# Fitting a two-helix minibinder to EspC

The target is the excreted virulence factor EspC from Micromonosporaceae: MGQPLRVNIPGLRALGGEVVGHGAALKRDVTAVVGQLAPGPGPGVAGWAAFAALGKAAAGWNDFLTGLGSRMEDTGGKIIDAANQYQATDERAGQRNQVRPR

The starting binder has 85 residues: DKEKKLFKKYFKLLQELMDIYKEYMELWRRLQNELNNIKNKNDDDDDDDDDDDDDLKKLEKAAEELVKEFKEADKQAAKLAKKVK

A model of the two together, with the target as the first chain:
Amino acid sequence: MGQPLRVNIPGLRALGGEVVGHGAALKRDVTAVVGQLAPGPGPGVAGWAAFAALGKAAAGWNDFLTGLGSRMEDTGGKIIDAANQYQATDERAGQRNQVRPR
Amino acid sequence: DKEKKLFKKYFKLLQELMDIYKEYMELWRRLQNELNNIKNKNDDDDDDDDDDDDDLKKLEKAAEELVKEFKEADKQAAKLAKKVK
Repeated sequence: MGQPLRVNIPGLRALGGEVVGHGAALKRDVTAVVGQLAPGPGPGVAGWAAFAALGKAAAGWNDFLTGLGSRMEDTGGKIIDAANQYQATDERAGQRNQVRPR
Repeated sequence: DKEKKLFKKYFKLLQELMDIYKEYMELWRRLQNELNNIKNKNDDDDDDDDDDDDDLKKLEKAAEELVKEFKEADKQAAKLAKKVK
């Protein structure tokens, strides 16, 4: 069962694409939820420590999850780049074989 | 009255953010497993493909850093959830 795997370029590219897509979706979902609540201009509420703490917590969650989504996009892009570089190297060798049928 | 409604909306917003985080953490953990599978099965230092190994090692490090950041995020999310209550 445990066959040694060689370079799995199509799987690596597919994984990278999924990572990028999930990172973008994470940022979209977080932004949509945060956008539903605009900080209200409530003079009496602005003085409440509990309201300020809730606002800081929401901002912290927003920054945190948005940063995670961006890092996922960056990592997924690097995975795609590596897969594309591997594929270009293999295609260059295959182009030499393409001069003949096959 | 409006302030109390804003408070309840903010609290619900925080709970929705935690739910979104949990969904994406589970998806990300499955993707991490696939990435680690590729690393473990392709990790042959005996091969003489130094240039190709360098790119794969960079992917490996990026995945390991992402795993560490997800673990840190999970701890911070749990702390934030307790503070809100």

The site runs along EspC's helices and neighboring loops, mixing nonpolar side chains with charged ones. All structures and binding effects here are inferred by computation, not observed.

Each mutant is compared with the reference, the best binder so far, and replacements always belong to the binder. The first reference is the starting sequence, which the model cannot place reliably on EspC.

## The two binder helices

The sequence containing Phe7Pro + Leu59Val + Phe70Tyr is predicted to bind more loosely. It has no reliable placement either, so contacts offer no explanation, though proline may disturb the first helix.

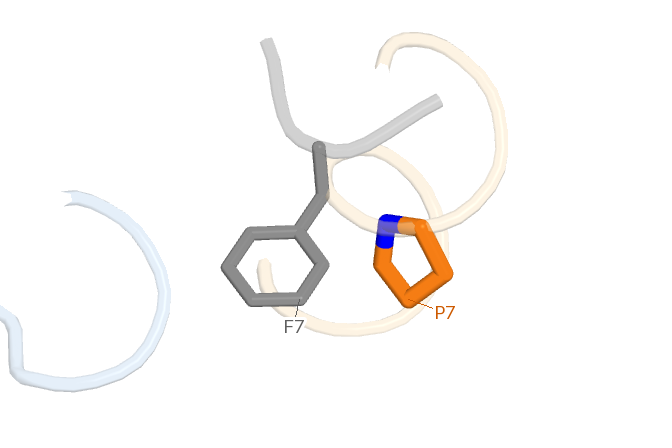
Phe7Pro, with the old binder overlaid on the new pose; close-ups show old side chains in gray, new ones in orange and any nearby target residues in blue. The close-ups each come from a single predicted structure, whose polar contacts are dashed; the discussion ignores those that don't recur across predictions.

Think of Phe7Leu + Glu16Val + Leu59Phe as roughly neutral for predicted binding. Contacts do emerge: Leu7 grazes target Ala50, Phe51 and Leu54, Val16 meets target Val33, and Phe59 rests on target Thr75 and Ile79. These largely nonpolar pairings bring no clear gain, and the reference stays.

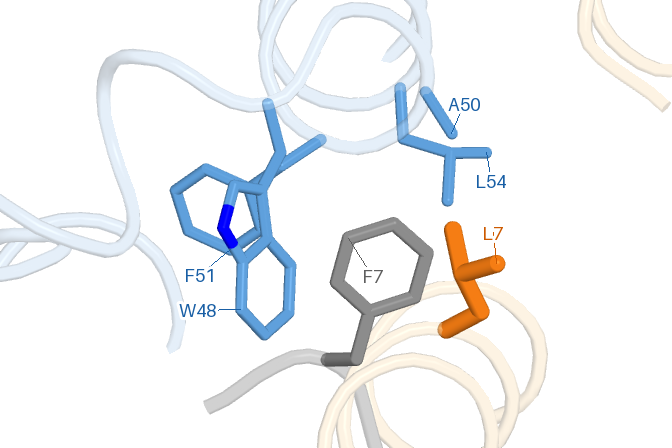
Phe7Leu near target Trp48, Ala50, Phe51 and Leu54.

With Glu3Gln + Leu14Pro + Leu35Ile included, the binder is expected to underperform the reference. Its position remains uncertain. Pro14 removes a backbone hydrogen-bond donor within the first helix, a possible cause.

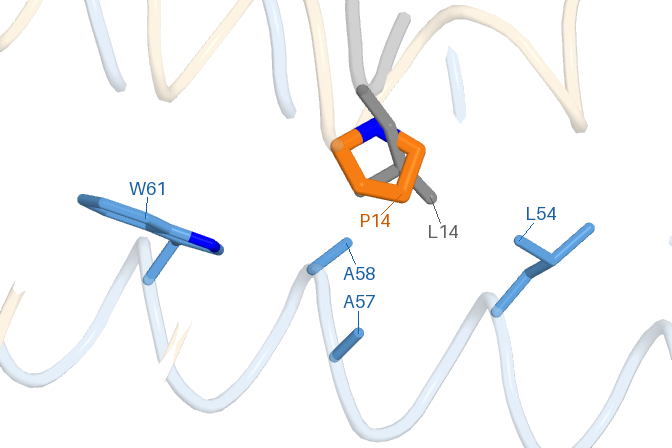
Leu14Pro near target Leu54, Ala57, Ala58 and Trp61.

Carrying Tyr10Phe + Leu35Phe + Ala77Ile, the binder is impaired in modelled binding. One side chain loses a hydroxyl and two grow, but no dependable pose shows which matters.

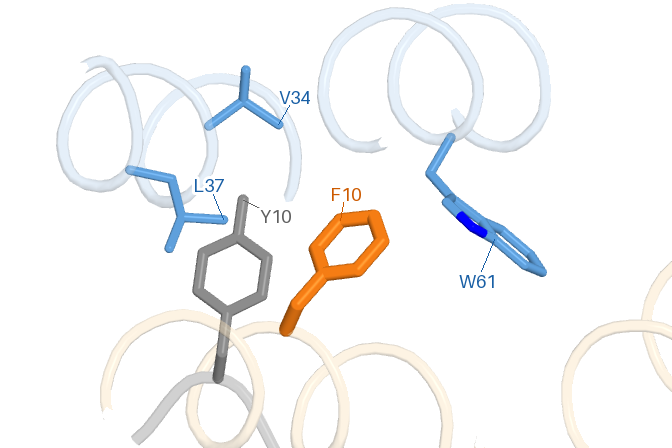
Tyr10Phe, old binder overlaid, near target Val34, Leu37 and Trp61.

The sequence containing Leu17Arg + Asp55Val + Leu56Tyr is predicted to bind less tightly. Docking is again unresolved, though Arg17 could be putting charge on a nonpolar helix face.

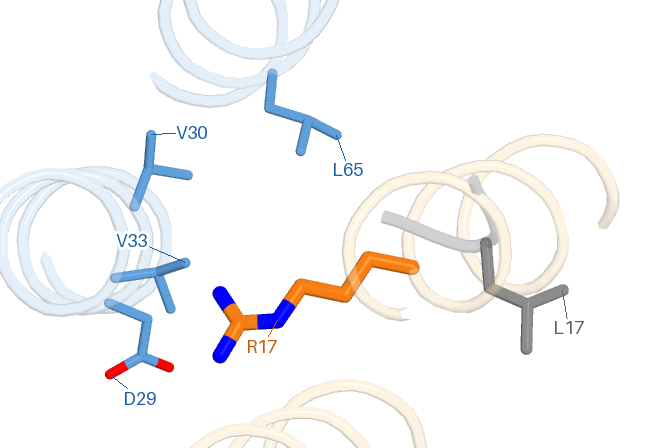
Leu17Arg, old binder overlaid, near target Asp29, Val30, Val33 and Leu65.

Consider Glu34Lys + Lys83Met about neutral for computed binding. Reversing one charge and removing another leaves the binder without a defined interface.

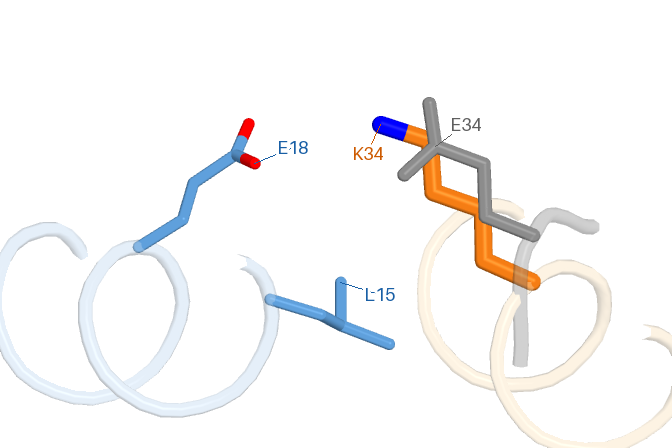
Glu34Lys near target Leu15 and Glu18.

With Phe11Leu + Asp55Glu + Phe70Pro, the binder is expected to track the reference closely. Even a helical proline makes little difference here, perhaps because there is no settled interface to lose.

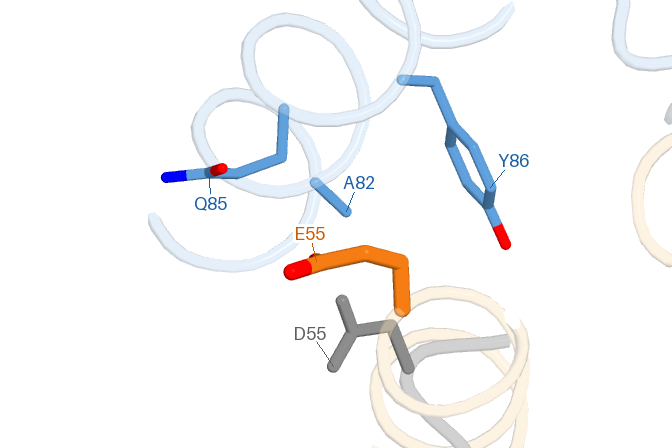
Asp55Glu near target Ala82, Gln85 and Tyr86.

Carrying Tyr24Phe + Ala73Leu, the binder loses predicted affinity. Both replacements are more hydrophobic, yet no trustworthy contacts appear to explain the result.

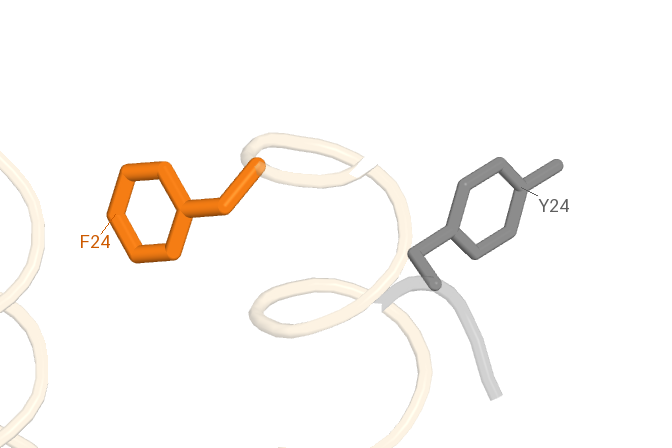
Tyr24Phe, with the old binder overlaid on the new pose.

The sequence containing Phe7Met + Ala77Tyr binds about as tightly as the reference in the model. Neither the flexible methionine nor the added ring settles its position, and the starting sequence remains the reference.

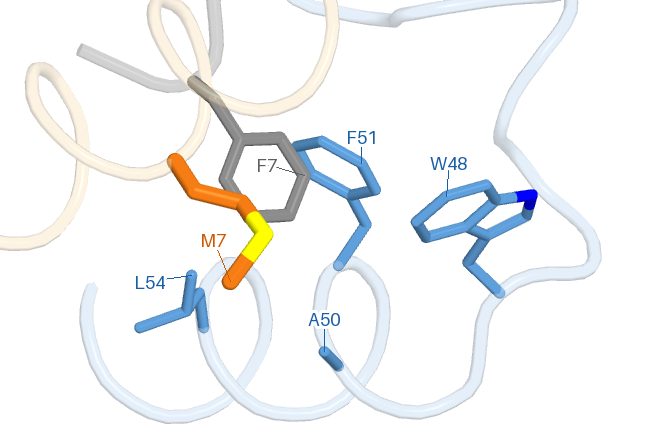
Phe7Met near target Trp48, Ala50, Phe51 and Leu54.

## Around target His22 and Tyr86

Think of Leu27Lys + Asp55Asn + Ala62Ile as a large upgrade to predicted binding. The binder now has a defined pose. Lys27 lies against target His22, and Ile62 reaches target Lys78 and Ile79. Asn55 rests on target Tyr86 and hydrogen-bonds to target Thr89.

Isoleucine offers more nonpolar surface than alanine. Asparagine removes a charge from the end of an acidic run while keeping a polar group, unlike the earlier valine or glutamate at 55. Any of the three may contribute, and all pass into the new reference.

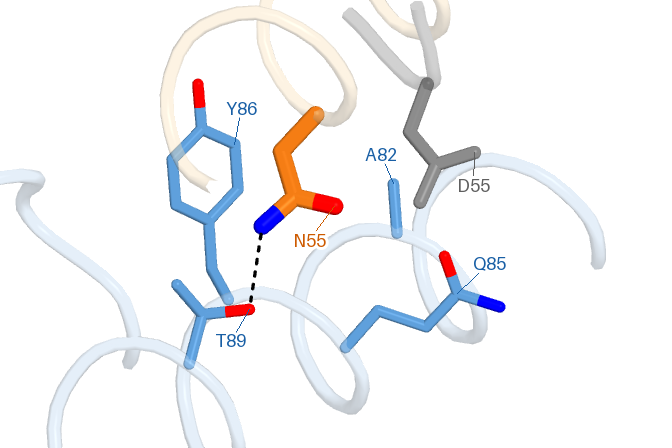
Asp55Asn near target Ala82, Gln85, Tyr86 and Thr89.

With Met25Gln + Leu56Phe, the binder is expected to fall far below this reference. Met25 only brushed target Leu68, and Leu56 hydrogen-bonded to target Tyr86 through backbone. Such modest side-chain roles hardly explain why the pose dissolves; packing within the binder may be involved.

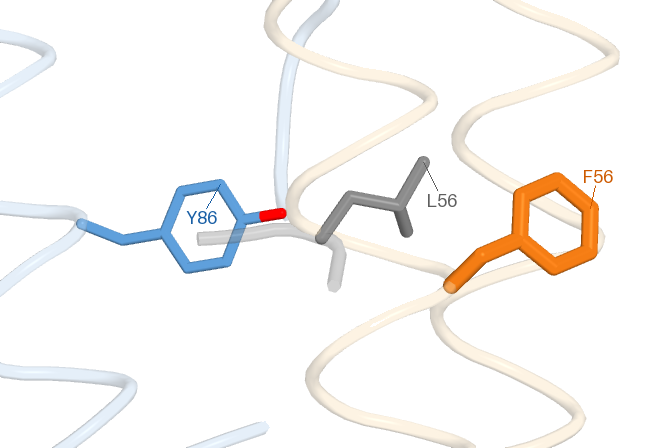
Leu56Phe, overlaid on the earlier pose, near target Tyr86.

Carrying Lys58Asn + Ala77Ile, the binder is severely impaired in predicted binding. Lys58 hydrogen-bonded to target Gln85, Ala77 fitted against target Trp61 and Phe64, and the mutant has no secure placement. Asparagine may be too short or isoleucine too bulky. Tyrosine at 77 cost nothing evident earlier, but that reference had no established fit to disrupt.

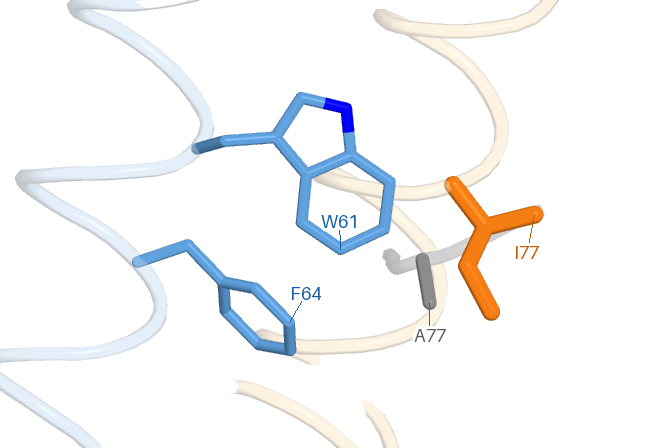
Ala77Ile, overlaid on the earlier pose, near target Trp61 and Phe64.

## Target Leu12 and the aromatic patch

The sequence containing Ile38Lys + Asp51Glu is predicted to bind more loosely. Ile38 sat against target Leu12, whereas Lys38 only skims it and target Arg6 and Val7. Position 51 keeps its contact with target Thr89, making the lost nonpolar fit at 38 the likelier cause. Farther away, binder Trp28 loses target His22 and Leu26, and binder Tyr10 loses its hydrogen bond to the backbone of target Gly40.

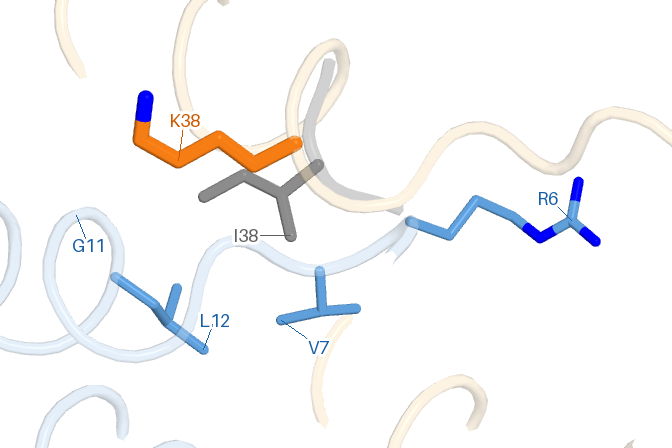
Ile38Lys near target Arg6, Val7, Gly11 and Leu12.

Count Glu3Arg + Leu80Phe as a major downgrade to computed binding. Glu3 made only glancing contact around target Phe51, while Leu80 nestled against target Gly60, Trp61 and Phe64. The pose becomes unreliable, possibly because a rigid ring fits that patch poorly.

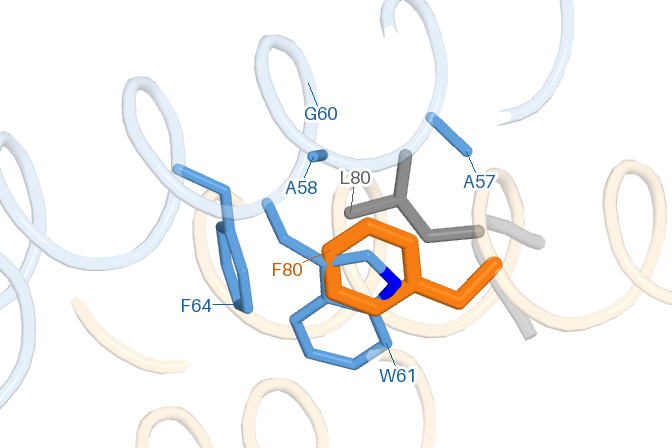
Leu80Phe, overlaid on the earlier pose, near target Gly60, Trp61 and Phe64.

With Glu3Met + Leu80Gln + Ala81Tyr included, the binder is expected to trail the reference badly. Again it cannot be placed. Gln80 brings a polar amide to the aromatic patch, and Tyr81 adds bulk where alanine just reached target Trp61. Either could spoil the fit.

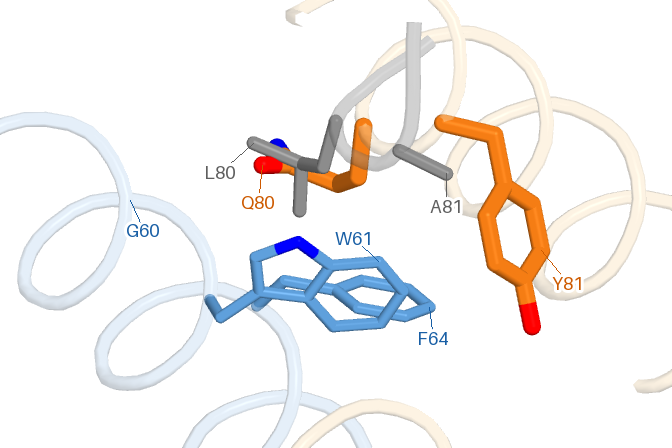
Leu80Gln and Ala81Tyr near target Gly60, Trp61 and Phe64.

Carrying Leu6Val + Leu35Ser + Leu80Phe, the binder is much weaker in the model and loses its defined pose. Leu6 covered target Phe51, and Leu35 covered target Leu15. Shortening both probably sacrifices nonpolar contact, so Phe80 cannot be blamed alone.

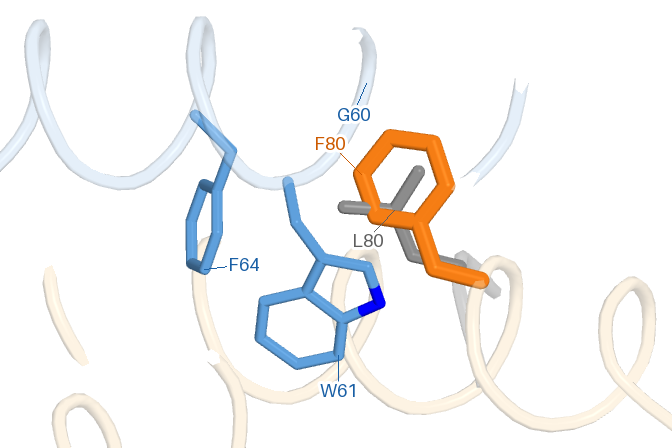
Leu80Phe near target Gly60, Trp61 and Phe64.

The sequence containing Leu14Ile + Ala73Ser is predicted to bind more tightly. Position 14 keeps target Ala58 and trades target Ala57 for Leu54. Ser73 retains target Phe64 but gives up Leu68, which binder Glu69 now touches. Isoleucine's branching may suit this surface without proline's cost to the helix, though the two replacements cannot be separated. Both join the reference.

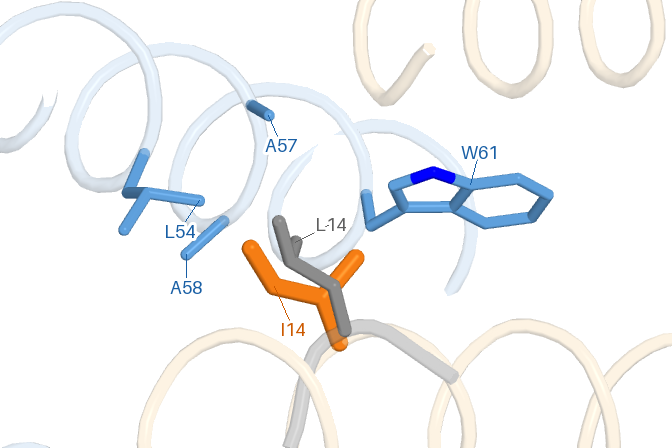
Leu14Ile near target Leu54, Ala57, Ala58 and Trp61.

Think of Arg30Asn + Lys58Ala + Leu80Ala as a steep drop in predicted binding, with no credible pose remaining. Arg30 had no lasting target contact. However, alanine at 58 cannot reproduce lysine's hydrogen bond to target Gln85, and at 80 it offers little to target Gly60, Trp61 and Phe64. Larger, polar and smaller residues at 80 have all accompanied big losses, suggesting that leucine's shape matters, although none came alone.

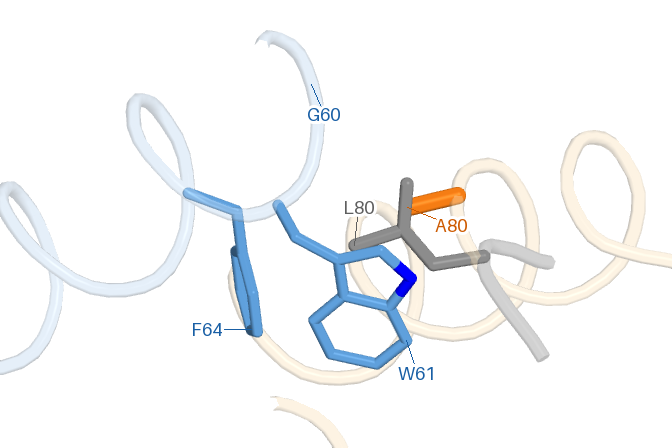
Leu80Ala near target Gly60, Trp61 and Phe64.

## The target's N-terminal loop

With Lys41Asn + Asn42Leu, the binder is expected to outbind the reference. Lys41 had no consistent partner, whereas Asn41 meets target Val7. Asn42 hydrogen-bonded to target Tyr86, and Leu42 instead lies against both that ring and target Val7. Nonpolar contact spanning two parts of EspC plausibly outweighs the lost bond, and both replacements are kept.

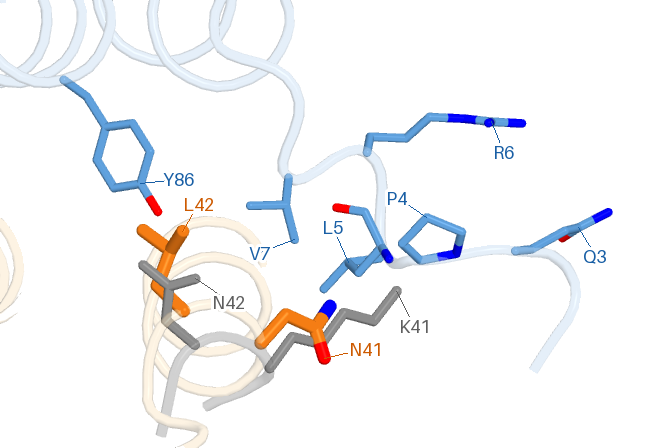
Asn42Leu and Lys41Asn near target Leu5, Arg6, Val7 and Tyr86.

## The whole interface

That mutant is the best overall, with a confidently modelled interface and far better predicted binding than the start. It carries Leu14Ile + Leu27Lys + Lys41Asn + Asn42Leu + Asp55Asn + Ala62Ile + Ala73Ser.

Its sequence is: DKEKKLFKKYFKLIQELMDIYKEYMEKWRRLQNELNNIKNNLDDDDDDDDDDDDNLKKLEKIAEELVKEFKESDKQAAKLAKKVK

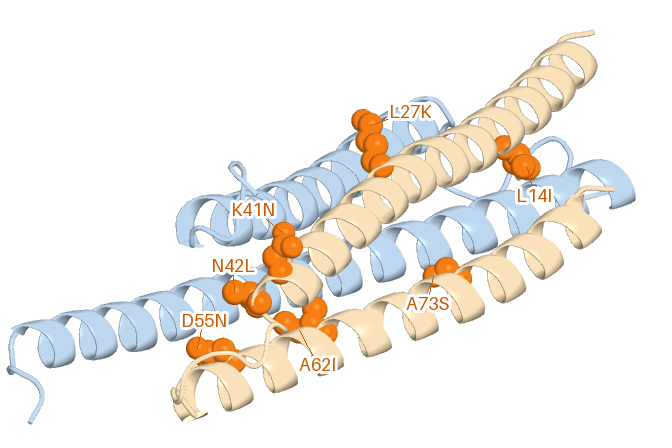
The final complex, with the target in pale blue, the binder in pale orange and side chains that differ from the start as orange spheres.

The predictions favor a long, closely fitted nonpolar face. Binder Leu6, Phe7, Tyr10 and Ile14 cover the region around target Phe51 and Leu54. Binder Leu17, Tyr21, Ala77 and Leu80 surround target Trp61 and Phe64, with small side chains apparently suited to 73 and 77, and leucine to 80. Binder Trp28 spans target Val19, His22, Leu26 and Met72. Aliphatic residues at binder 35, 38, 42 and 62 meet target Leu15, Leu12, Val7 and Ile79, respectively.

Alongside that face, the models favor polar partners: binder Asn55 for target Thr89 and binder Lys58 for target Gln85. Acidic binder residues 49, 51, 65 and 69 form salt bridges with target Arg96, Arg92, Lys78 and Arg71, though their individual value is untested.

Since every mutant combines replacements, the cautions are inferences too. The predictions argue against charge at binder 17 or 38, shortening 6, 35 or 58, proline in the first helix, and crowding or emptying the fit against target Trp61 and Phe64.